# Nanobody mutations at the helical face of a Bradyrhizobium PepSY domain-containing protein

The surface this nanobody covered in the models consisted of two helical stretches and the short loop between them. One end was largely hydrophobic, with a phenylalanine and a tryptophan. The other was more polar, with a lysine, two aspartates and a serine. The target was a PepSY domain-containing protein from Bradyrhizobium, possibly just one domain of it. All structures and binding outcomes here came from computation, and none was measured.

Target sequence: MNPHALIHKLAAFKGWQLIKAIDDIKSIVEPLGYSVNVTGGLVNVGSIDNEPTRLNVRIDADSIIKSFSIG

Starting nanobody: QVQLQESGGGTVQPGGSLKLSCSAAPESFSRLRAVGWFRQAPGQEREFVAGIRLLAGRTYYADSVKGRFTISRDNAMNAVYLQMNSVKAEDTAVYYCAAALMGPMEDNENEYDYWGQGTQVTVSS

Predicted starting complex, target first:
């Protein structure tokens, strides 16, 4: 699955609380060779590097999923 | 507002097989994120049987049915199925499908938003 198609599929998780979605997200992306990195929120610090097999899951302060990116 | 339609219930011999179906209108089904099957025998509390997370395809089973029942989905038919194999007398119950717009915490019935009317499964010789 190309990165654009993957991001499009994951968009359906927007608005979920992270804890209710994270295992589903991992089950989709880890078999494809991605690692999952959570960014945003009150206690999470994202990486500034670019990793081509890293899925970044951005959350807000309430741990609501806002967006996805690869890098 | 989602209306779930259950079908496939009936009488089956011990050791036999039966396939339950839970469907919704296409526009309603596309909004679903999880479907679960629960069952209730007379005089007992309703219990979780099996569930599927529709986005990820992850499946979950109660220990009492693991290896005998399979939950699956058919997006073209806007349906979720429960294939019941090697049925036992203790599988006799009303089976309910339930659906959620966000993934519930596994077998927690309180996190399912919509419920079907139930379909009777009777295992008898």

Numbering runs sequentially along each chain, without an antibody numbering scheme. At the start, the binder's Arg33 in CDR1 and Met102 in CDR3 lay against target Trp16. From CDR2, Leu55 met target Ala12 and Phe13, Ala56 met Asp24 and Ile28, and Arg53 and Arg58 formed salt bridges with Asp24. Arg53 also hydrogen-bonded to the backbone of target Lys20, whose side chain paired with Glu111 in CDR3.

Each round mutated the best design so far, called the reference, and was compared with it.

## Round 1: Arg33→Lys/Gly103→Leu

Predicted binding was weaker with Arg33→Lys/Gly103→Leu. Binder Arg33 had rested on target Trp16, while Gly103 in CDR3 had grazed Trp16 and Lys20. The variant could not be docked reliably, so its contacts were unknown and neither mutation could be singled out. The starting design remained the reference.

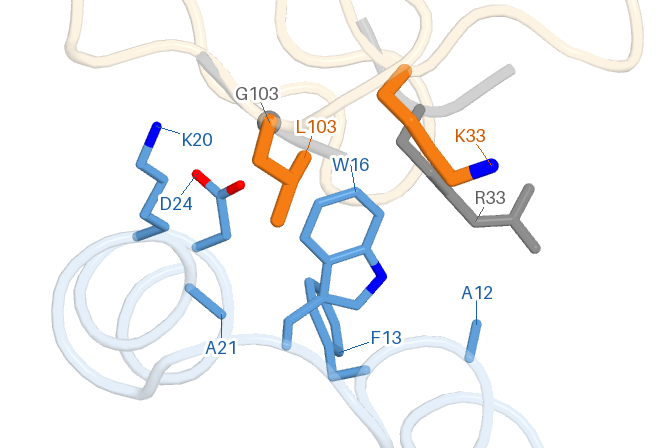
Arg33→Lys/Gly103→Leu near target Trp16, Lys20 and Asp24, with old side chains in gray, new ones in orange and target residues in blue. The close-ups each come from a single predicted structure, whose polar contacts are dashed; some don't hold up in repeat predictions, and the text doesn't count them.

## Round 2: Arg33→Gly/Leu55→Ile

Arg33→Gly/Leu55→Ile gave a large predicted gain. Without its side chain, binder position 33 only brushed target Trp16, while Ile55 kept the contacts with Ala12 and Phe13 and reached Trp16 as well. Binder Arg58 lost its contact with Asp23.

Removing the arginine may have let the tryptophan settle against CDR2, although this round could not divide the credit. Both mutations were carried forward as the new reference.

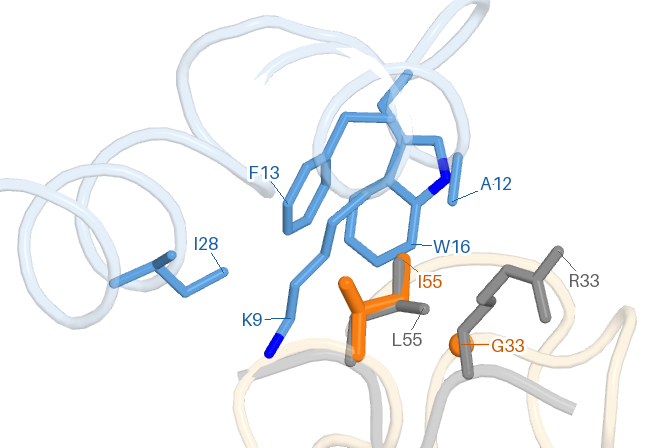
Arg33→Gly/Leu55→Ile beside target Ala12, Phe13 and Trp16.

## Round 3: Gly33→Val

Gly33→Val lowered predicted affinity. The valine pressed against target Trp16, which glycine had hardly reached, and the binder added contacts from Arg58 to Asp23 and from Met105 to Lys20. More contact did not mean a better fit: even a modest side chain here may have nudged the tryptophan out of position. Gly33 stayed.

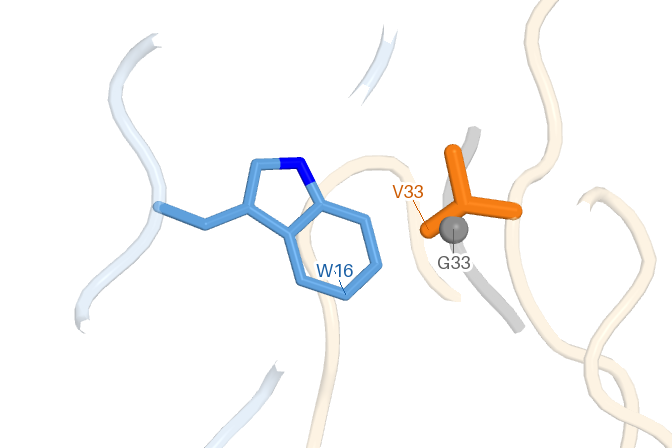
Gly33→Val next to target Trp16.

## Round 4: Ile55→Gln/Leu101→Asn

The Ile55→Gln/Leu101→Asn variant was predicted to bind much more weakly. Gln55 still met target Ala12 and Phe13 but no longer Trp16. In CDR3, Asn101 skimmed Trp16 just as leucine had. Putting a polar amide on a hydrophobic patch was the likelier cause, though the two mutations were not separated. Both were dropped.

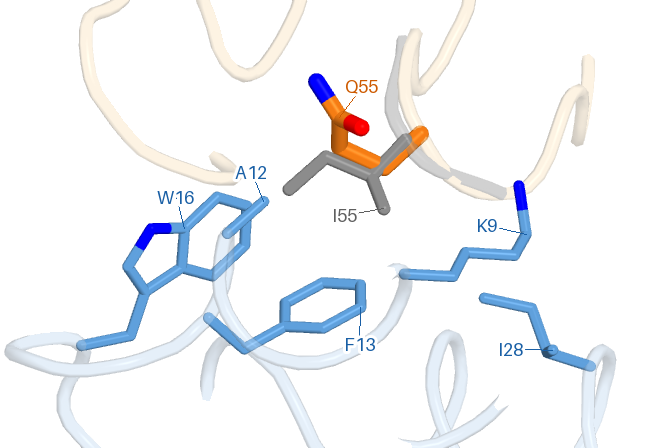
Ile55→Gln among target Ala12, Phe13 and Trp16.

## Round 5: Arg58→Thr

Predicted affinity decreased with Arg58→Thr. The binder's arginine had lain along target Asp24 and Ser27 and made a salt bridge with Asp24. Threonine retained only a faint touch on Ser27, so it was probably too short to cover this part of the helix. The reference kept Arg58.

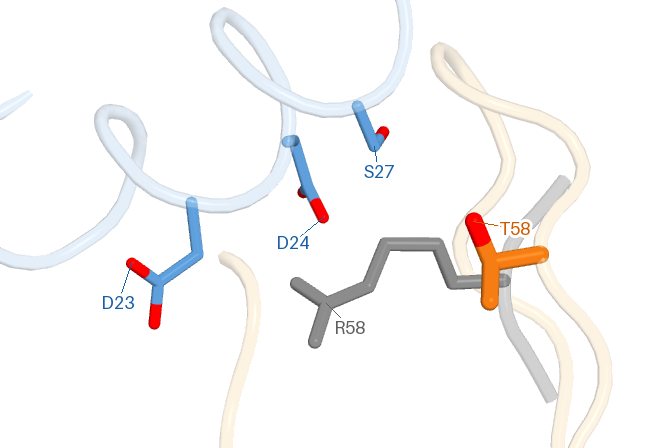
Arg58→Thr facing target Asp23, Asp24 and Ser27.

## Round 6: Arg58→Leu

Arg58→Leu left predicted binding about the same. Leucine gave up the salt bridge and the contact with target Asp24, yet sat firmly against Ser27. This suggested that the salt bridge was dispensable, perhaps because exposed charge pairs compete with water and nonpolar packing can substitute for them. With no predicted gain, the reference was unchanged.

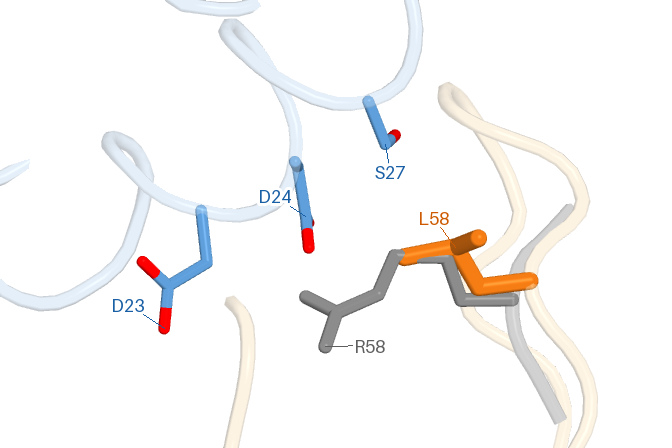
Arg58→Leu facing target Asp23, Asp24 and Ser27.

## Round 7: Gly33→Val/Leu101→Val

Gly33→Val/Leu101→Val produced a predicted loss. Val33 again leaned on target Trp16, and binder Arg58 regained Asp23. Val101 made no consistent target contact, where leucine had lightly touched Trp16. Gly33→Val alone had already been unfavorable, so this said little about position 101 beyond its failure to rescue the design. Neither mutation was kept.

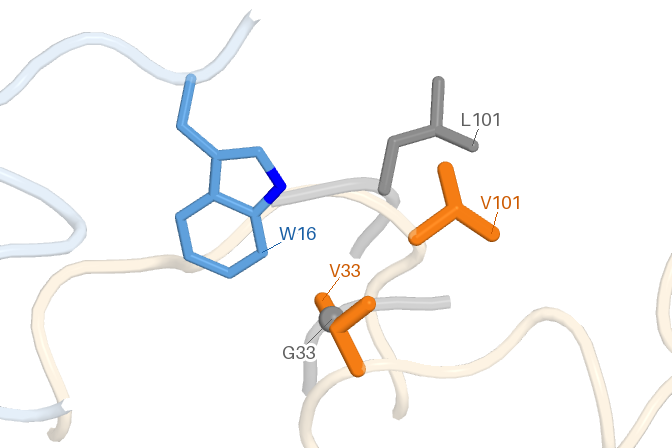
Gly33→Val/Leu101→Val around target Trp16.

## Round 8: Glu111→Gln

With Glu111→Gln, predicted affinity was lower. In this reference, binder Glu111 was only just in contact with target Lys20, and glutamine had no stable contact at all. The two side chains are similar in size, which pointed to the negative charge: it can attract a lysine even without close packing. Glu111 was retained.

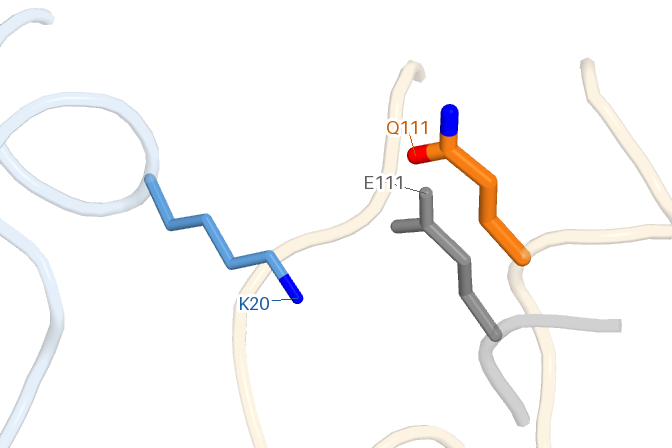
Glu111→Gln near target Lys20.

## Round 9: Gly33→Arg

Restoring the original residue with Gly33→Arg made predicted binding far weaker. Arginine returned to target Trp16 and binder Arg58 to Asp23, while Ile55 lost its hold on Trp16. This isolated one half of round 2 and showed that glycine mattered in the models, plausibly because arginine kept the tryptophan away from the isoleucine. The reversion was discarded.

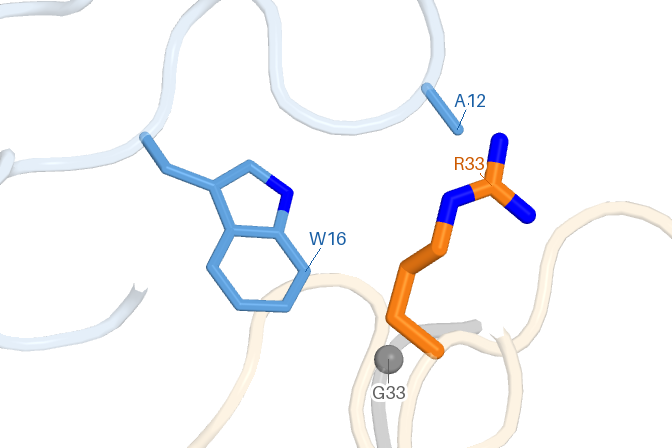
Gly33→Arg beside target Ala12 and Trp16.

## Round 10: Ile55→Leu

The other reversion, Ile55→Leu, caused a large predicted loss. Leucine touched the same target residues as isoleucine, namely Ala12, Phe13 and Trp16, and binder Arg58 picked up Asp23. The contacts therefore did not explain the result. Isoleucine branches closer to the backbone, which may have given a snugger fit or a steadier loop. Ile55 stayed, with both round 2 mutations now individually supported.

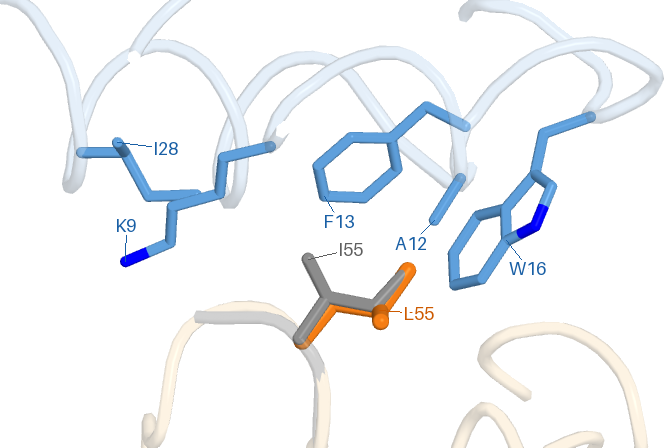
Ile55→Leu among target Ala12, Phe13 and Trp16.

## Round 11: Gly33→Arg/Met102→Asp

Predicted affinity fell sharply with Gly33→Arg/Met102→Asp. Binder Asp102 traded methionine's packing on target Trp16 for a salt bridge with Lys20. Arg33 behaved as in round 9, lying on Trp16 while Ile55 lost that contact. The arginine alone could account for a predicted loss of this size, so the aspartate's own effect remained unclear. The pair was not carried forward.

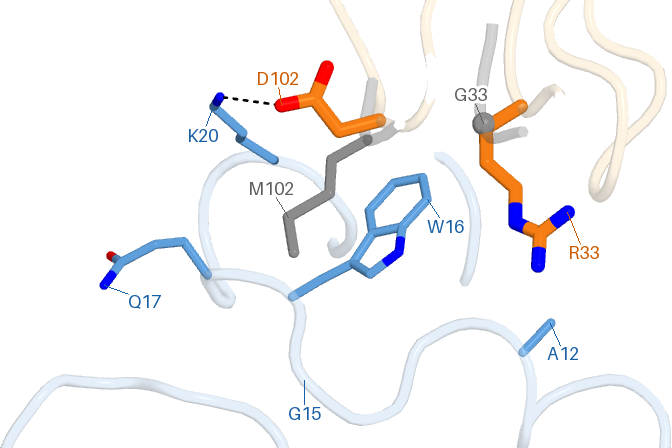
Gly33→Arg/Met102→Asp near target Trp16 and Lys20.

## Round 12: Ala56→Lys/Arg58→His

Ala56→Lys/Arg58→His was predicted to bind far more weakly. Binder Ala56 had nestled against target Asp24 and Ile28, with Arg58 alongside on Asp24 and Ser27. The variant had no trustworthy bound arrangement. Lysine may have been too large for the alanine's space despite the nearby negative charge, but histidine could also have contributed. The reference stood.

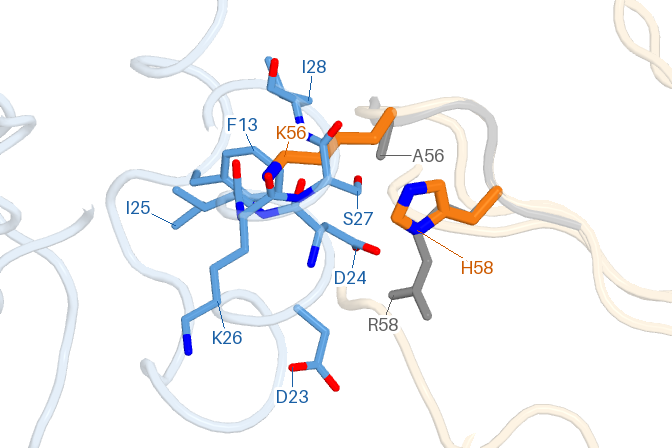
Ala56→Lys/Arg58→His laid onto the earlier design's pose, near target Asp24, Ser27 and Ile28.

## Round 13: Arg58→Tyr

Arg58→Tyr weakened predicted binding. Tyrosine still covered target Asp24 and Ser27, and replaced the salt bridge with a hydrogen bond to Asp24. Loss of charge was an incomplete explanation, since leucine had been tolerated. The rigid ring may have fitted less comfortably, though the contacts gave no clear reason. Arg58 remained.

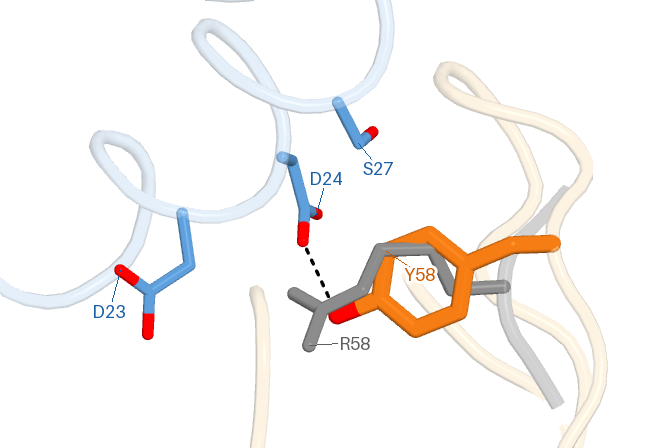
Arg58→Tyr facing target Asp23, Asp24 and Ser27.

## Round 14: Gly103→Ile

A large predicted loss followed Gly103→Ile. The binder's glycine had sat just within reach of target Trp16 and Lys20, and with isoleucine the complex could not be modelled with confidence. There may have been no room for a side chain, or CDR3 may have needed a backbone conformation that glycine adopts most easily. Gly103 was kept.

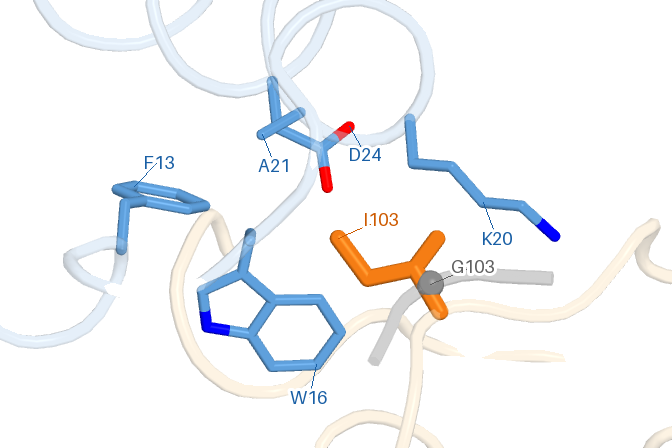
Gly103→Ile near target Phe13, Trp16, Lys20 and Asp24.

## Round 15: Gly103→Glu

Predicted affinity was much lower with Gly103→Glu. Glutamate might in principle have paired with target Lys20, but glycine's light contacts gave way to an uncertain binding arrangement. With both a hydrophobic and a charged replacement disfavored, space or backbone geometry seemed more important than polarity. The mutation was rejected.

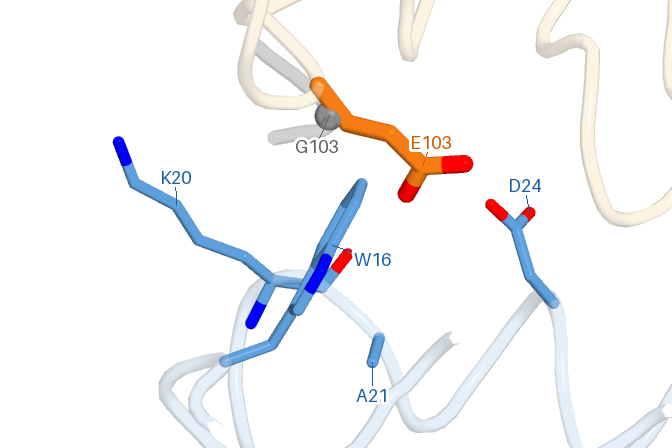
Gly103→Glu near target Trp16, Lys20 and Asp24.

## Round 16: Arg58→Met/Gly103→Leu

Arg58→Met/Gly103→Leu greatly decreased predicted affinity. No dependable model showed what replaced Arg58's contacts with target Asp24 and Ser27, or Gly103's with Trp16 and Lys20. Every variant that replaced Gly103, including the one in round 1, had this problem. That made leucine the main suspect and left methionine unjudged. Neither was adopted.

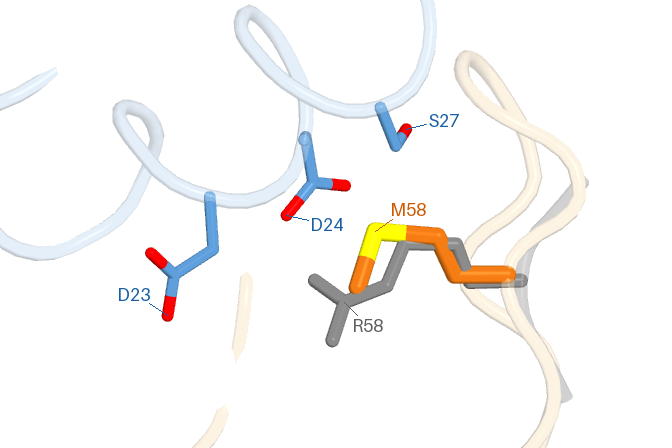
Arg58→Met facing target Asp23, Asp24 and Ser27.

## Round 17: Ile55→Met

Predicted binding was much weaker after Ile55→Met. The binder's isoleucine had spanned target Ala12, Phe13 and Trp16, whereas the methionine variant could not be placed reliably. Together with the leucine result, this implied that hydrophobicity was not enough and that the patch preferred isoleucine's compact shape. Ile55 stayed in the reference.

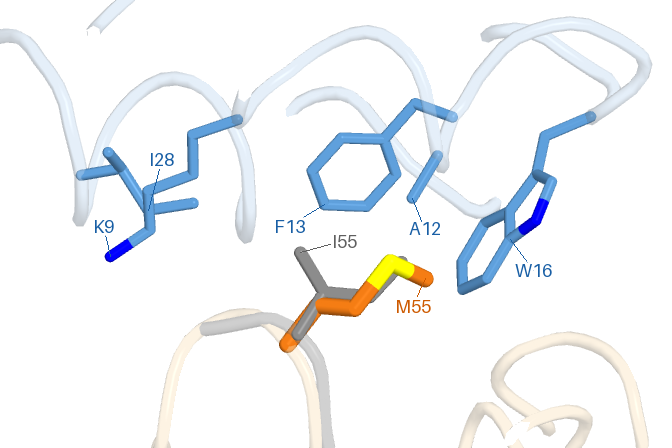
Ile55→Met among target Ala12, Phe13 and Trp16.

## Round 18: Met102→Ile

Met102→Ile increased predicted affinity. Isoleucine preserved methionine's contact with target Trp16 and added one with Lys20, while binder Met105 came to rest on Ile19 and Lys20. Lysine has a long hydrocarbon stem that can pack against nonpolar side chains, and the stiffer isoleucine may have helped seat CDR3 along it. This variant became the reference.

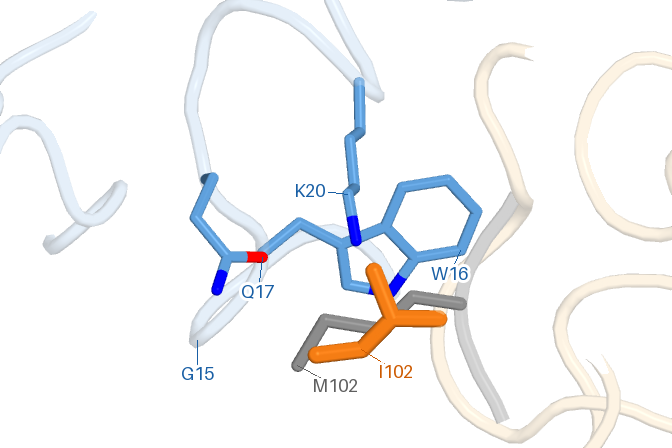
Met102→Ile beside target Trp16 and Lys20.

## Round 19: Gly33→Arg

In the new reference, Gly33→Arg brought a steep predicted loss. Arginine lay on target Trp16 and binder Arg58 regained Asp23, but Ile55 lost Trp16 and Ile102 lost Lys20. A bulky CDR1 residue thus appeared to disturb the packing of both other loops. Gly33 was retained.

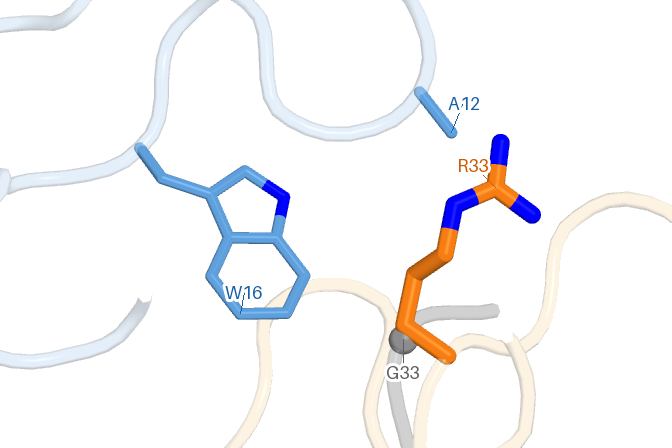
Gly33→Arg beside target Ala12 and Trp16.

## The final design

The best design overall came from round 18 and carried Arg33→Gly/Leu55→Ile/Met102→Ile. It was predicted to bind far more tightly than the starting nanobody, and its interface was modelled with confidence.

Final nanobody: QVQLQESGGGTVQPGGSLKLSCSAAPESFSRLGAVGWFRQAPGQEREFVAGIRLIAGRTYYADSVKGRFTISRDNAMNAVYLQMNSVKAEDTAVYYCAAALIGPMEDNENEYDYWGQGTQVTVSS

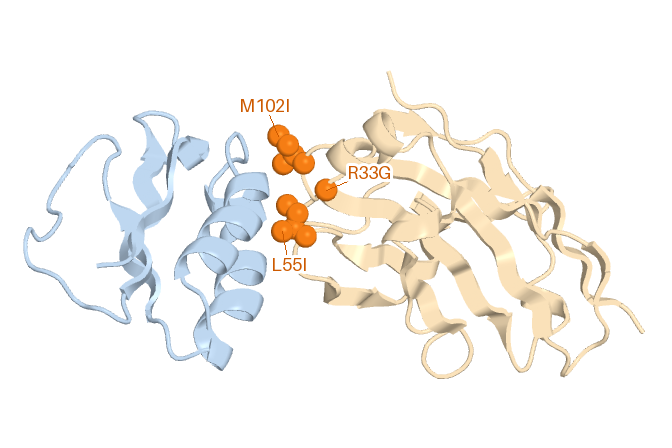
The whole final complex, with the target in pale blue, the binder in pale orange and side chains that differ from the start as orange spheres.

## What this target wants from a binder

At the hydrophobic end, the predictions favored close packing around target Trp16 with room left beside it. Binder Ile55 covered Ala12, Phe13 and Trp16, and Ile102 linked Trp16 to Lys20, with Met105 on Ile19 and Lys20. The room came from glycine at binder position 33, and glycine was also preferred at 103.

At the polar end, the predictions favored a negative charge at binder position 111, where glutamate formed a salt bridge with target Lys20 in the final model. Arg53 held Asp24 and the Lys20 backbone, and Ala56 fitted against Asp24 and Ile28, though Arg53 was never mutated and Ala56 never alone. Position 58 needed to cover Ser27 with a suitable shape, and arginine and leucine did about equally well.

The predictions argued against valine or arginine at binder position 33, any of the side chains tried at 103, leucine or methionine at 55, threonine or tyrosine at 58, and glutamine at 111. Above all, they favored a precise fit around Trp16 over simply adding contacts to it.